Designing a minibinder against ribosomal protein L30

A phenylalanine, one of two side by side in a loop, is the landmark of this site on the 50S ribosomal protein L30 from Candidatus Woesearchaeota. Every structure and change in binding described here was computed, and none was confirmed by measurement.

Target: MAKKQKAQDQQVVGEDSTLKELRQKITDNKVVLGTERVLKALREQAVERVLVARNCPDQIRNDLVHYAALVNIPIITLGLNNEELGVFCKKNFFVSVLATQ

Starting binder, 94 residues: QEFEEALRELARVVREAEEGRRRVEAEEAEIEFQGGDSSEELARFFRRHLRRLARRALRRGISAEELEEMADQARDNRGADGAQVRFFLRAIAQ

The predicted pose of the binder on its target:
Amino acid sequence: MAKKQKAQDQQVVGEDSTLKELRQKITDNKVVLGTERVLKALREQAVERVLVARNCPDQIRNDLVHYAALVNIPIITLGLNNEELGVFCKKNFFVSVLATQ
Amino acid sequence: QEFEEALRELARVVREAEEGRRRVEAEEAEIEFQGGDSSEELARFFRRHLRRLARRALRRGISAEELEEMADQARDNRGADGAQVRFFLRAIAQ
């Protein structure tokens, strides 16, 4: 009980910080949207972190995990689904995958 | 994917208008998509309403680049294509 509660509290705080940092990166135009563009950026070693929506398809997530590991880049699964992440990015479309630079 | 291709066609029309090489005329009419998530149904819908969609995108300031970006995301968001179209249509209806 206490360990689960403590982990939930840390996850909530960590996600708020992650989204705040993501908001700043979006404002600075330092984000890349979409799996193909993220994979290209990973190959160019121009990625700080990869972020995925909670409903990102498993096949896509597994591909990203594989390539991000090759260049030692962390992947964060957000609590937002692809619709909510699209809104967060201020886009008129859903976003399942993005990377910060 | 037929939907991705239809989005790129829409983007081309908008780009030509942005560059002054095309005039986009369409009556202001309600646009509603009631089909499912079939790529073919979505593509037919976009092509049937191409000029109306392009006109509204231009009025809302949705660029050809943004439409190309939406086309790039279609594969990442498969299984939710119909919902994404309705979300997009709400954005351009205002």
């Amino acid at each position: 009980m206490a360990k689960k509660q403590k982990a939930q509290d840390q996850q909530v705080v960590g996600e708020d910080s992650t989204l705040k940092e993501l908001r700043q990166k979006i404002t600075d135009n330092k984000v890349v949207l979409g799996t193909e563009r993220v994979l290209k950026a990973l190959r160019e070693q121009a990625v700080e972190r990869v972020l995925v929506a909670r409903n990102c398809p498993d096949q896509i997530r597994n591909d990203l995990v594989h390539y991000a590991a090759l260049v030692n880049i962390p992947i964060i699964t957000l609590g937002l689904n692809n619709e909510e992440l699209g809104v967060f990015c201020k886009k008129n479309f859903f976003v399942s995958v993005l990377a910060t630079q | 994917q037929e939907f991705e291709e239809a989005l790129r066609e829409l983007a081309r029309v908008v780009r030509e208008a942005e560059e002054g090489r095309r005039r986009v005329e369409a009556e202001e009419a309600e646009i509603e998509f009631q089909g499912g998530d079939s790529s073919e149904e979505l593509a037919r819908f976009f092509r049937r309403h191409l000029r109306r969609l392009a006109r509204r995108a231009l009025r809302r300031g949705i660029s050809a680049e943004e439409l190309e970006e939406m086309a790039d995301q279609a594969r990442d968001n498969r299984g939710a294509d119909g919902a994404q179209v309705r979300f997009f249509l709400r954005a351009i209806a205002q």

That landmark, the target's Phe93, and its neighbour Phe94 met helices 3 and 4 of the binder, with the target's Lys91 and Arg37 offering positive charges nearby. Each trial edited the best binder so far, called the template, and was compared with it.

1. In the computational screen, Met70Phe + Ala80Asp was predicted to strengthen binding. In helix 3, Phe70 lay against the target's Phe93 as methionine had, now pairing ring with ring. In the following loop, Asp80 kept alanine's contact with the target's Phe94 and added a hydrogen bond to its Asn82. Either edit could have helped, and both entered the template.

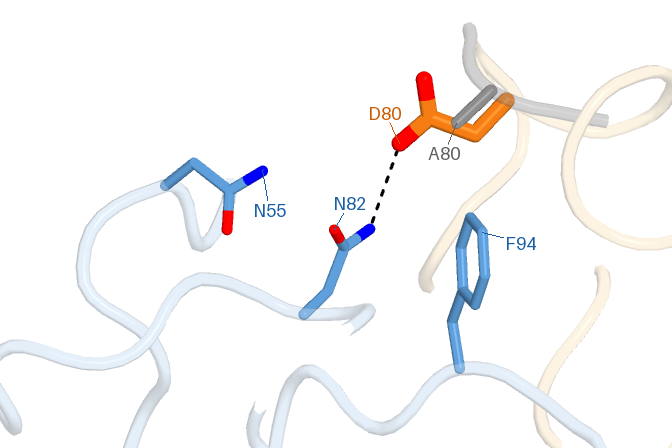
Ala80Asp, with the old side chain in gray, the new one in orange and the target's Asn55, Asn82 and Phe94 in blue. In every panel, a dashed line is a polar contact in that particular model; the description keeps to bonds found in a majority of the models.

2. Consider Glu69Gly + Phe70Gly, which worsened predicted binding. Glu69 had formed a salt bridge with the target's Lys91, and both helix 3 residues had rested on its Phe93. Glycine has no side chain, so only grazing contacts remained, and its flexibility may also have unsettled the helix.

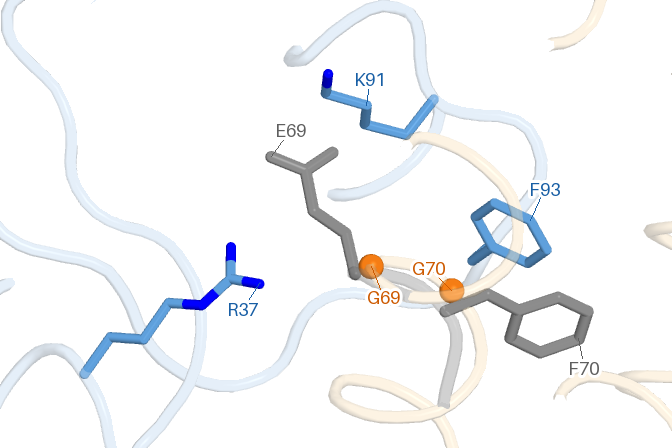
Glu69Gly + Phe70Gly beside the target's Arg37, Lys91 and Phe93.

3. Glu69Lys + Gln84Glu likely made a much looser binder, and no reliable complex emerged. Lysine would put a positive charge where glutamate had paired with the target's Lys91. In helix 4, glutamate would lack the amide hydrogens with which Gln84 could bond to the target's Phe94 backbone.

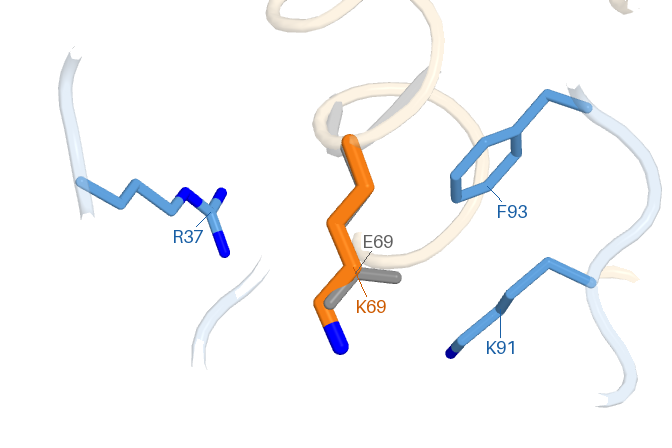
Glu69Lys laid onto the template's pose, near the target's Arg37, Lys91 and Phe93.

4. With Glu69Ile + Phe87Leu, the binder was predicted to hold the target more loosely. Ile69 touched the target's Leu33, Arg37 and Phe93 but gave up the salt bridge. In helix 4, Leu87 retained the target's Asn92, Phe93 and Phe94 but no longer reached its Val87. The new nonpolar contacts apparently did not repay these losses.

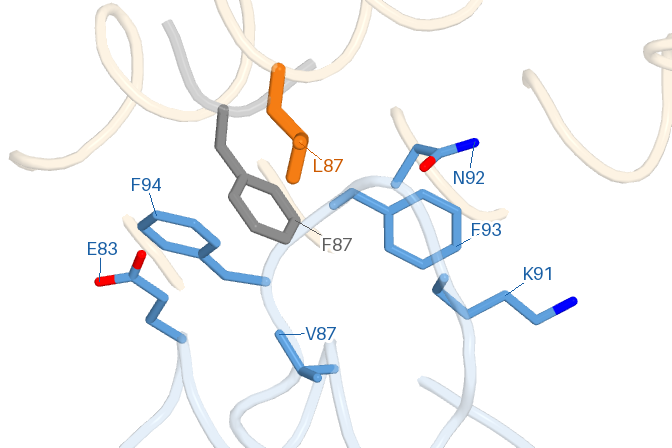
Phe87Leu among the target's Glu83, Val87, Lys91, Asn92, Phe93 and Phe94.

5. What Ala43Gly + Glu68Gln did to predicted binding was improve it. Position 43, in helix 2, had no lasting target contact, and position 68, in helix 3, only brushed the target's Arg37 before and after. Elsewhere, the binder's Glu66 settled against the target's Lys91 and Asn92, while the binder's Gln73 traded a backbone hydrogen bond with the target's Leu33 for one with its Phe94. The benefit may therefore have been indirect. Both edits were kept.

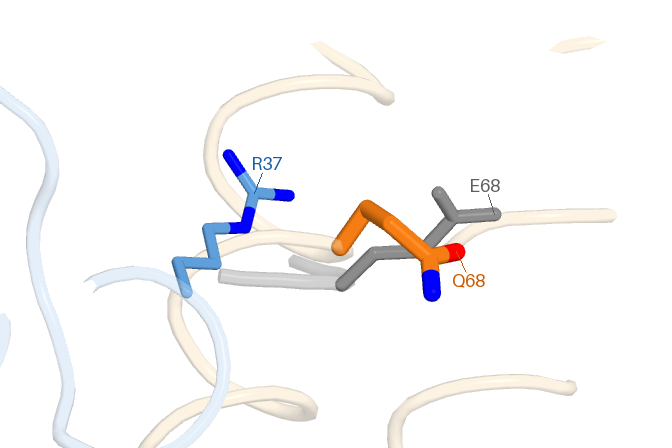
Glu68Gln next to the target's Arg37.

6. The screen predicted that Glu65Gln + Phe70Leu would greatly weaken binding. In helix 3, neutral Gln65 lost glutamate's salt bridge with the target's Arg37. Leu70 still touched the target's Phe93, though without an aromatic ring. The binder's Glu66 also let go of the target's Lys91 and Asn92, so the damage seemed to spread beyond the edited positions.

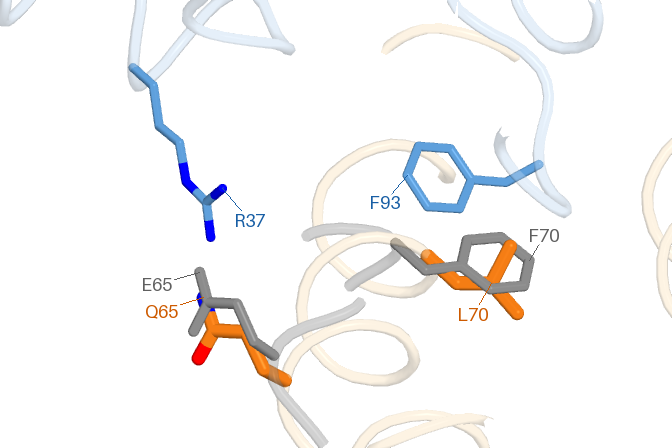
Glu65Gln + Phe70Leu with the target's Arg37 and Phe93.

7. Take Ile62Leu + Glu69Lys, which made predicted binding far worse. No dependable pose was found. Loop residue Ile62 had only skimmed the target's Asn92, and leucine is chemically similar, so the charge reversal facing the target's Lys91 was the likelier cause, though it was not tested alone.

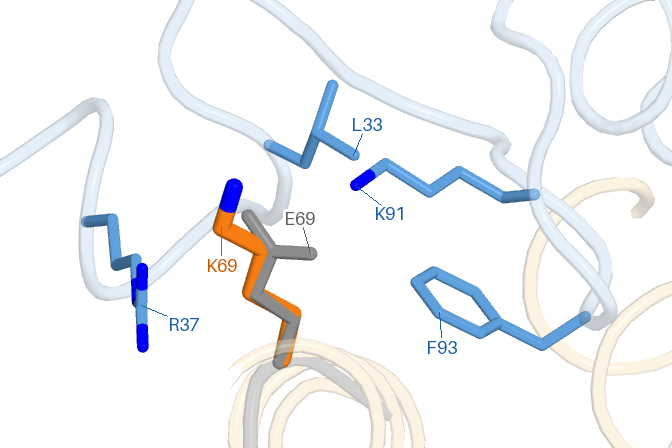
Glu69Lys placed on the template's pose, with the target's Leu33, Arg37, Lys91 and Phe93.

8. Phe70Val + Ala83Ile was expected to give a much looser binder, and its placement on the target was uncertain. Valine offered less surface than the ring that had met the target's Phe93. In helix 4, isoleucine may have crowded the spot where small Ala83 touched the target's Phe94. Both new side chains also branch near the backbone, which helices tend to disfavor.

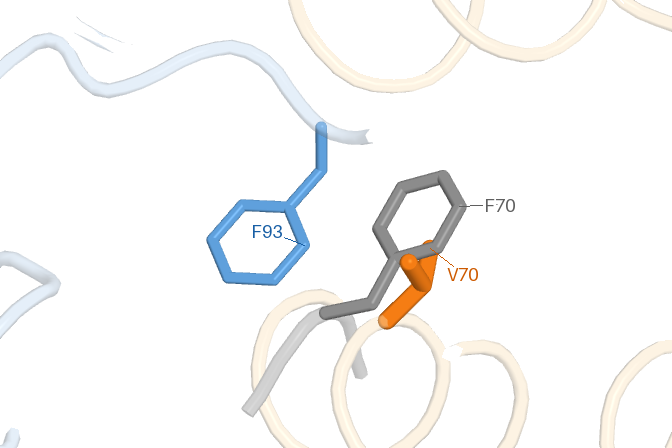
Phe70Val against the target's Phe93.

9. As for Glu65Phe + Glu69Lys, this binder was predicted to bind far more loosely, with no trustworthy pose. The edits removed the acids that had paired with the target's Arg37 and Lys91, and introduced a positive charge that those residues would be expected to repel.

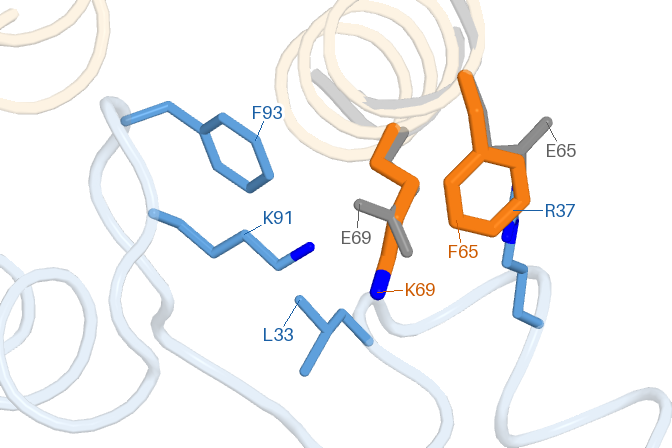
Glu65Phe + Glu69Lys overlaid on the template's pose, near the target's Leu33, Arg37, Lys91 and Phe93.

10. The computed effect of His49Asn + Gly79Lys was to improve binding. Position 49, in helix 2, stayed out of steady contact. In the loop, Lys79 lightly reached the target's Asn55, Pro57 and Asn82, which glycine had not. The binder's Gln84 gained a hydrogen bond to the target's Phe94 backbone, while its Asp76 lost some packing on the target's Thr35. These small shifts did not clearly explain the gain. Both edits joined the template.

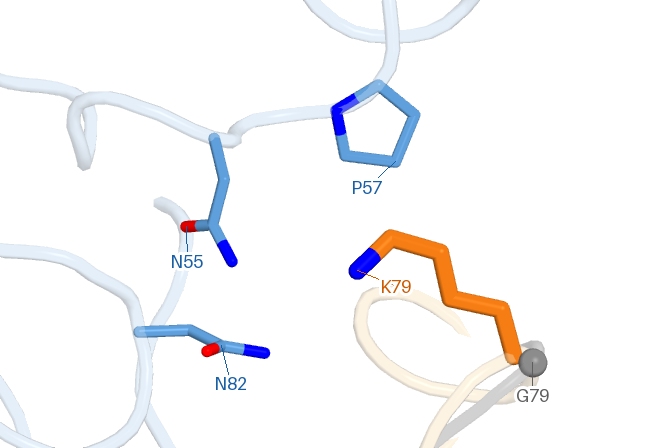
Gly79Lys near the target's Asn55, Pro57 and Asn82.

11. In the screen, Ile62Met + Gln84His was predicted to weaken binding sharply. Met62 made firmer contact with the target's Asn92, and His84 preserved glutamine's packing and backbone hydrogen bond. However, the binder's Glu66 and Gln73 lost their bonds to the backbone of the target's Asn92 and Phe94, respectively. The new side chains may have nudged helix 3 out of position.

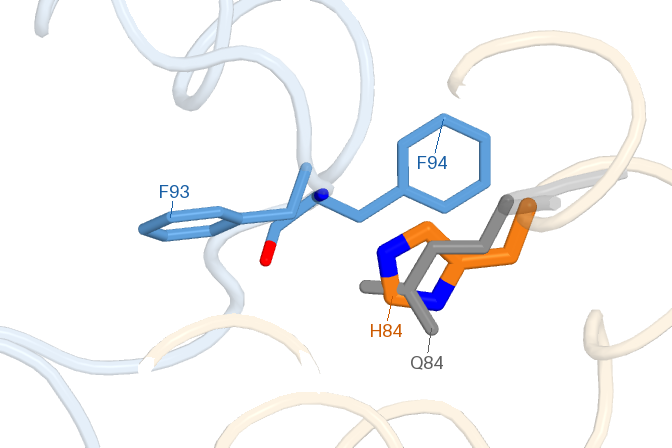
Gln84His beside the target's Phe93 and Phe94.

12. Consider Glu66His + Phe88Tyr, which greatly worsened predicted binding and left no credible pose. In helix 3, Glu66 had hydrogen-bonded to both the backbone and side chain of the target's Asn92 and leaned on its Phe93, an arrangement that histidine might not reproduce. Phe88, in helix 4, had hardly touched the target, so any harm from tyrosine might have arisen within the binder.

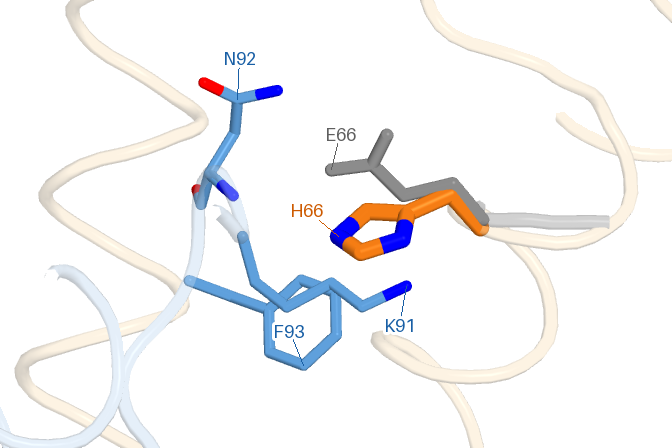
Glu66His set onto the template's pose, with the target's Lys91, Asn92 and Phe93.

13. Glu69Gln + Phe88Lys likely made the binder much looser, and the complex could not be modelled with confidence. Glutamine kept glutamate's shape but not the charge needed for a salt bridge with the target's Lys91. Lys88 replaced a hydrophobic ring with a positive charge, possibly disturbing the binder's own packing.

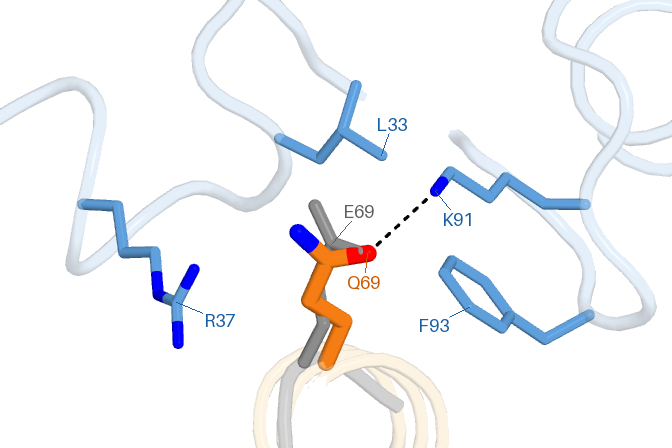
Glu69Gln with the target's Leu33, Arg37, Lys91 and Phe93.

14. With Asp72Tyr + Lys79Leu, the modelled hold on the target was far looser. In helix 3, Asp72 had formed a salt bridge with the target's Arg37, despite the like charge of its Glu36 nearby. Tyr72 packed against both and bonded to their backbones, but the bridge was gone. Leu79 made no steady contact, and the binder's Glu66 lost the target's Asn92 and Phe93. Here the added contacts came at the expense of established ones.

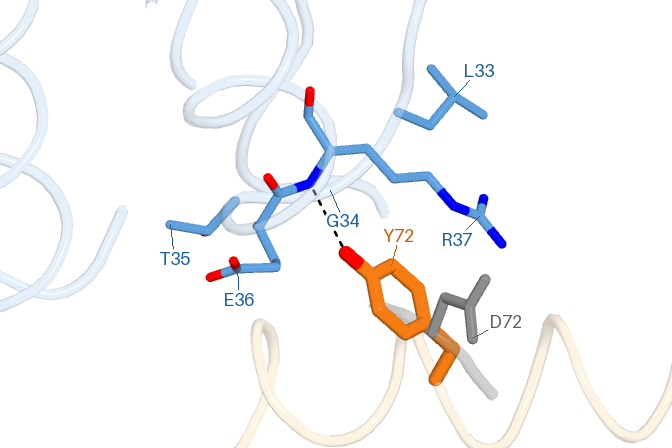
Asp72Tyr beside the target's Leu33, Gly34, Thr35, Glu36 and Arg37.

15. What Asp72Tyr + Asn77Ser did to predicted binding was reduce it greatly. Tyr72 merely rested on the target's Arg37, and the binder's Glu66 again lost its contacts. In helix 3, Asn77 had hydrogen-bonded to the target's Asn82, Ser96 and Phe94 backbone. Serine, probably too short, kept none of these bonds.

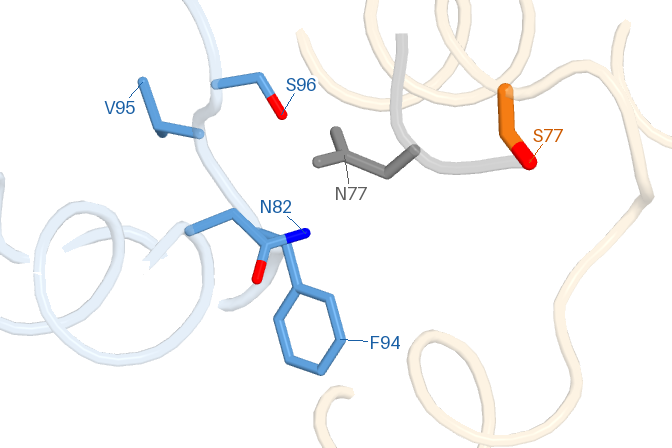
Asn77Ser facing the target's Asn82, Phe94, Val95 and Ser96.

16. The screen predicted much weaker binding for Asp76Glu + Gln84Asp. In helix 3, the longer Glu76 retained aspartate's hydrogen bonds to the target's Thr35 and its contact with the target's Ile60. The shorter Asp84 lost the target's Phe93 and the bond to its Phe94 backbone. The binder's Gln73 and Asp80 each lost a hydrogen bond too, suggesting that the surrounding network depended on side chains of the right length and chemistry.

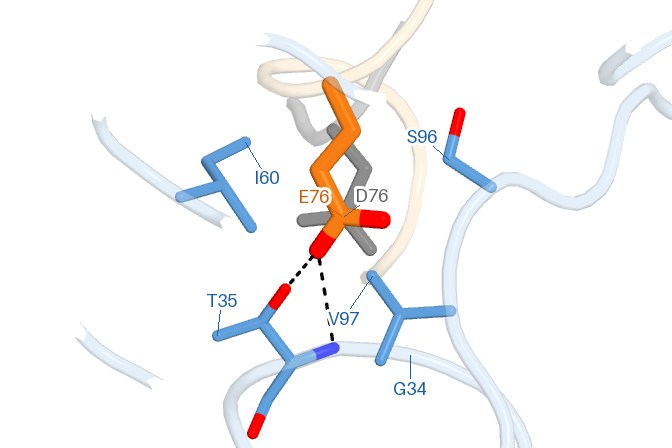
Asp76Glu among the target's Gly34, Thr35, Ile60, Ser96 and Val97.

The best design was the template from trial 10, carrying Ala43Gly + His49Asn + Glu68Gln + Met70Phe + Gly79Lys + Ala80Asp. It was predicted to bind far better than the starting binder, with a confidently modelled interface.

Final binder: QEFEEALRELARVVREAEEGRRRVEAEEAEIEFQGGDSSEELGRFFRRNLRRLARRALRRGISAEELQEFADQARDNRKDDGAQVRFFLRAIAQ

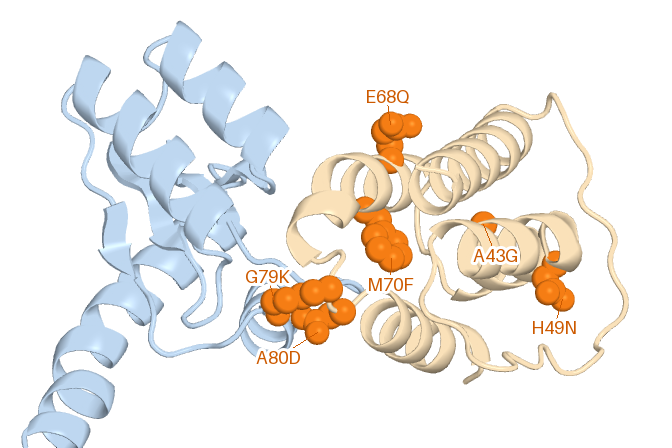
The whole final complex, with the target in pale blue, the binder in pale orange and side chains that differ from the start as orange spheres.

Because edits always came in pairs, preferences at single positions remain inferences. The predictions favored covering the target's Phe93 and Phe94 with aromatic rings at binder positions 70 and 87 and a small alanine at 83. Around that core, they favored amides at binder positions 73, 77 and 84 to hydrogen-bond with the target's Phe94 backbone. They also favored acids on the binder: Glu69 for the target's Lys91, Glu65 and Asp72 for Arg37, Glu66 for Asn92, Asp76 for Thr35 and Asp80 for Asn82. They argued against neutralizing or reversing these charges, especially at 69, shrinking the rings, or replacing Asn77 or Gln84, even when a substitute appeared to keep the same contacts.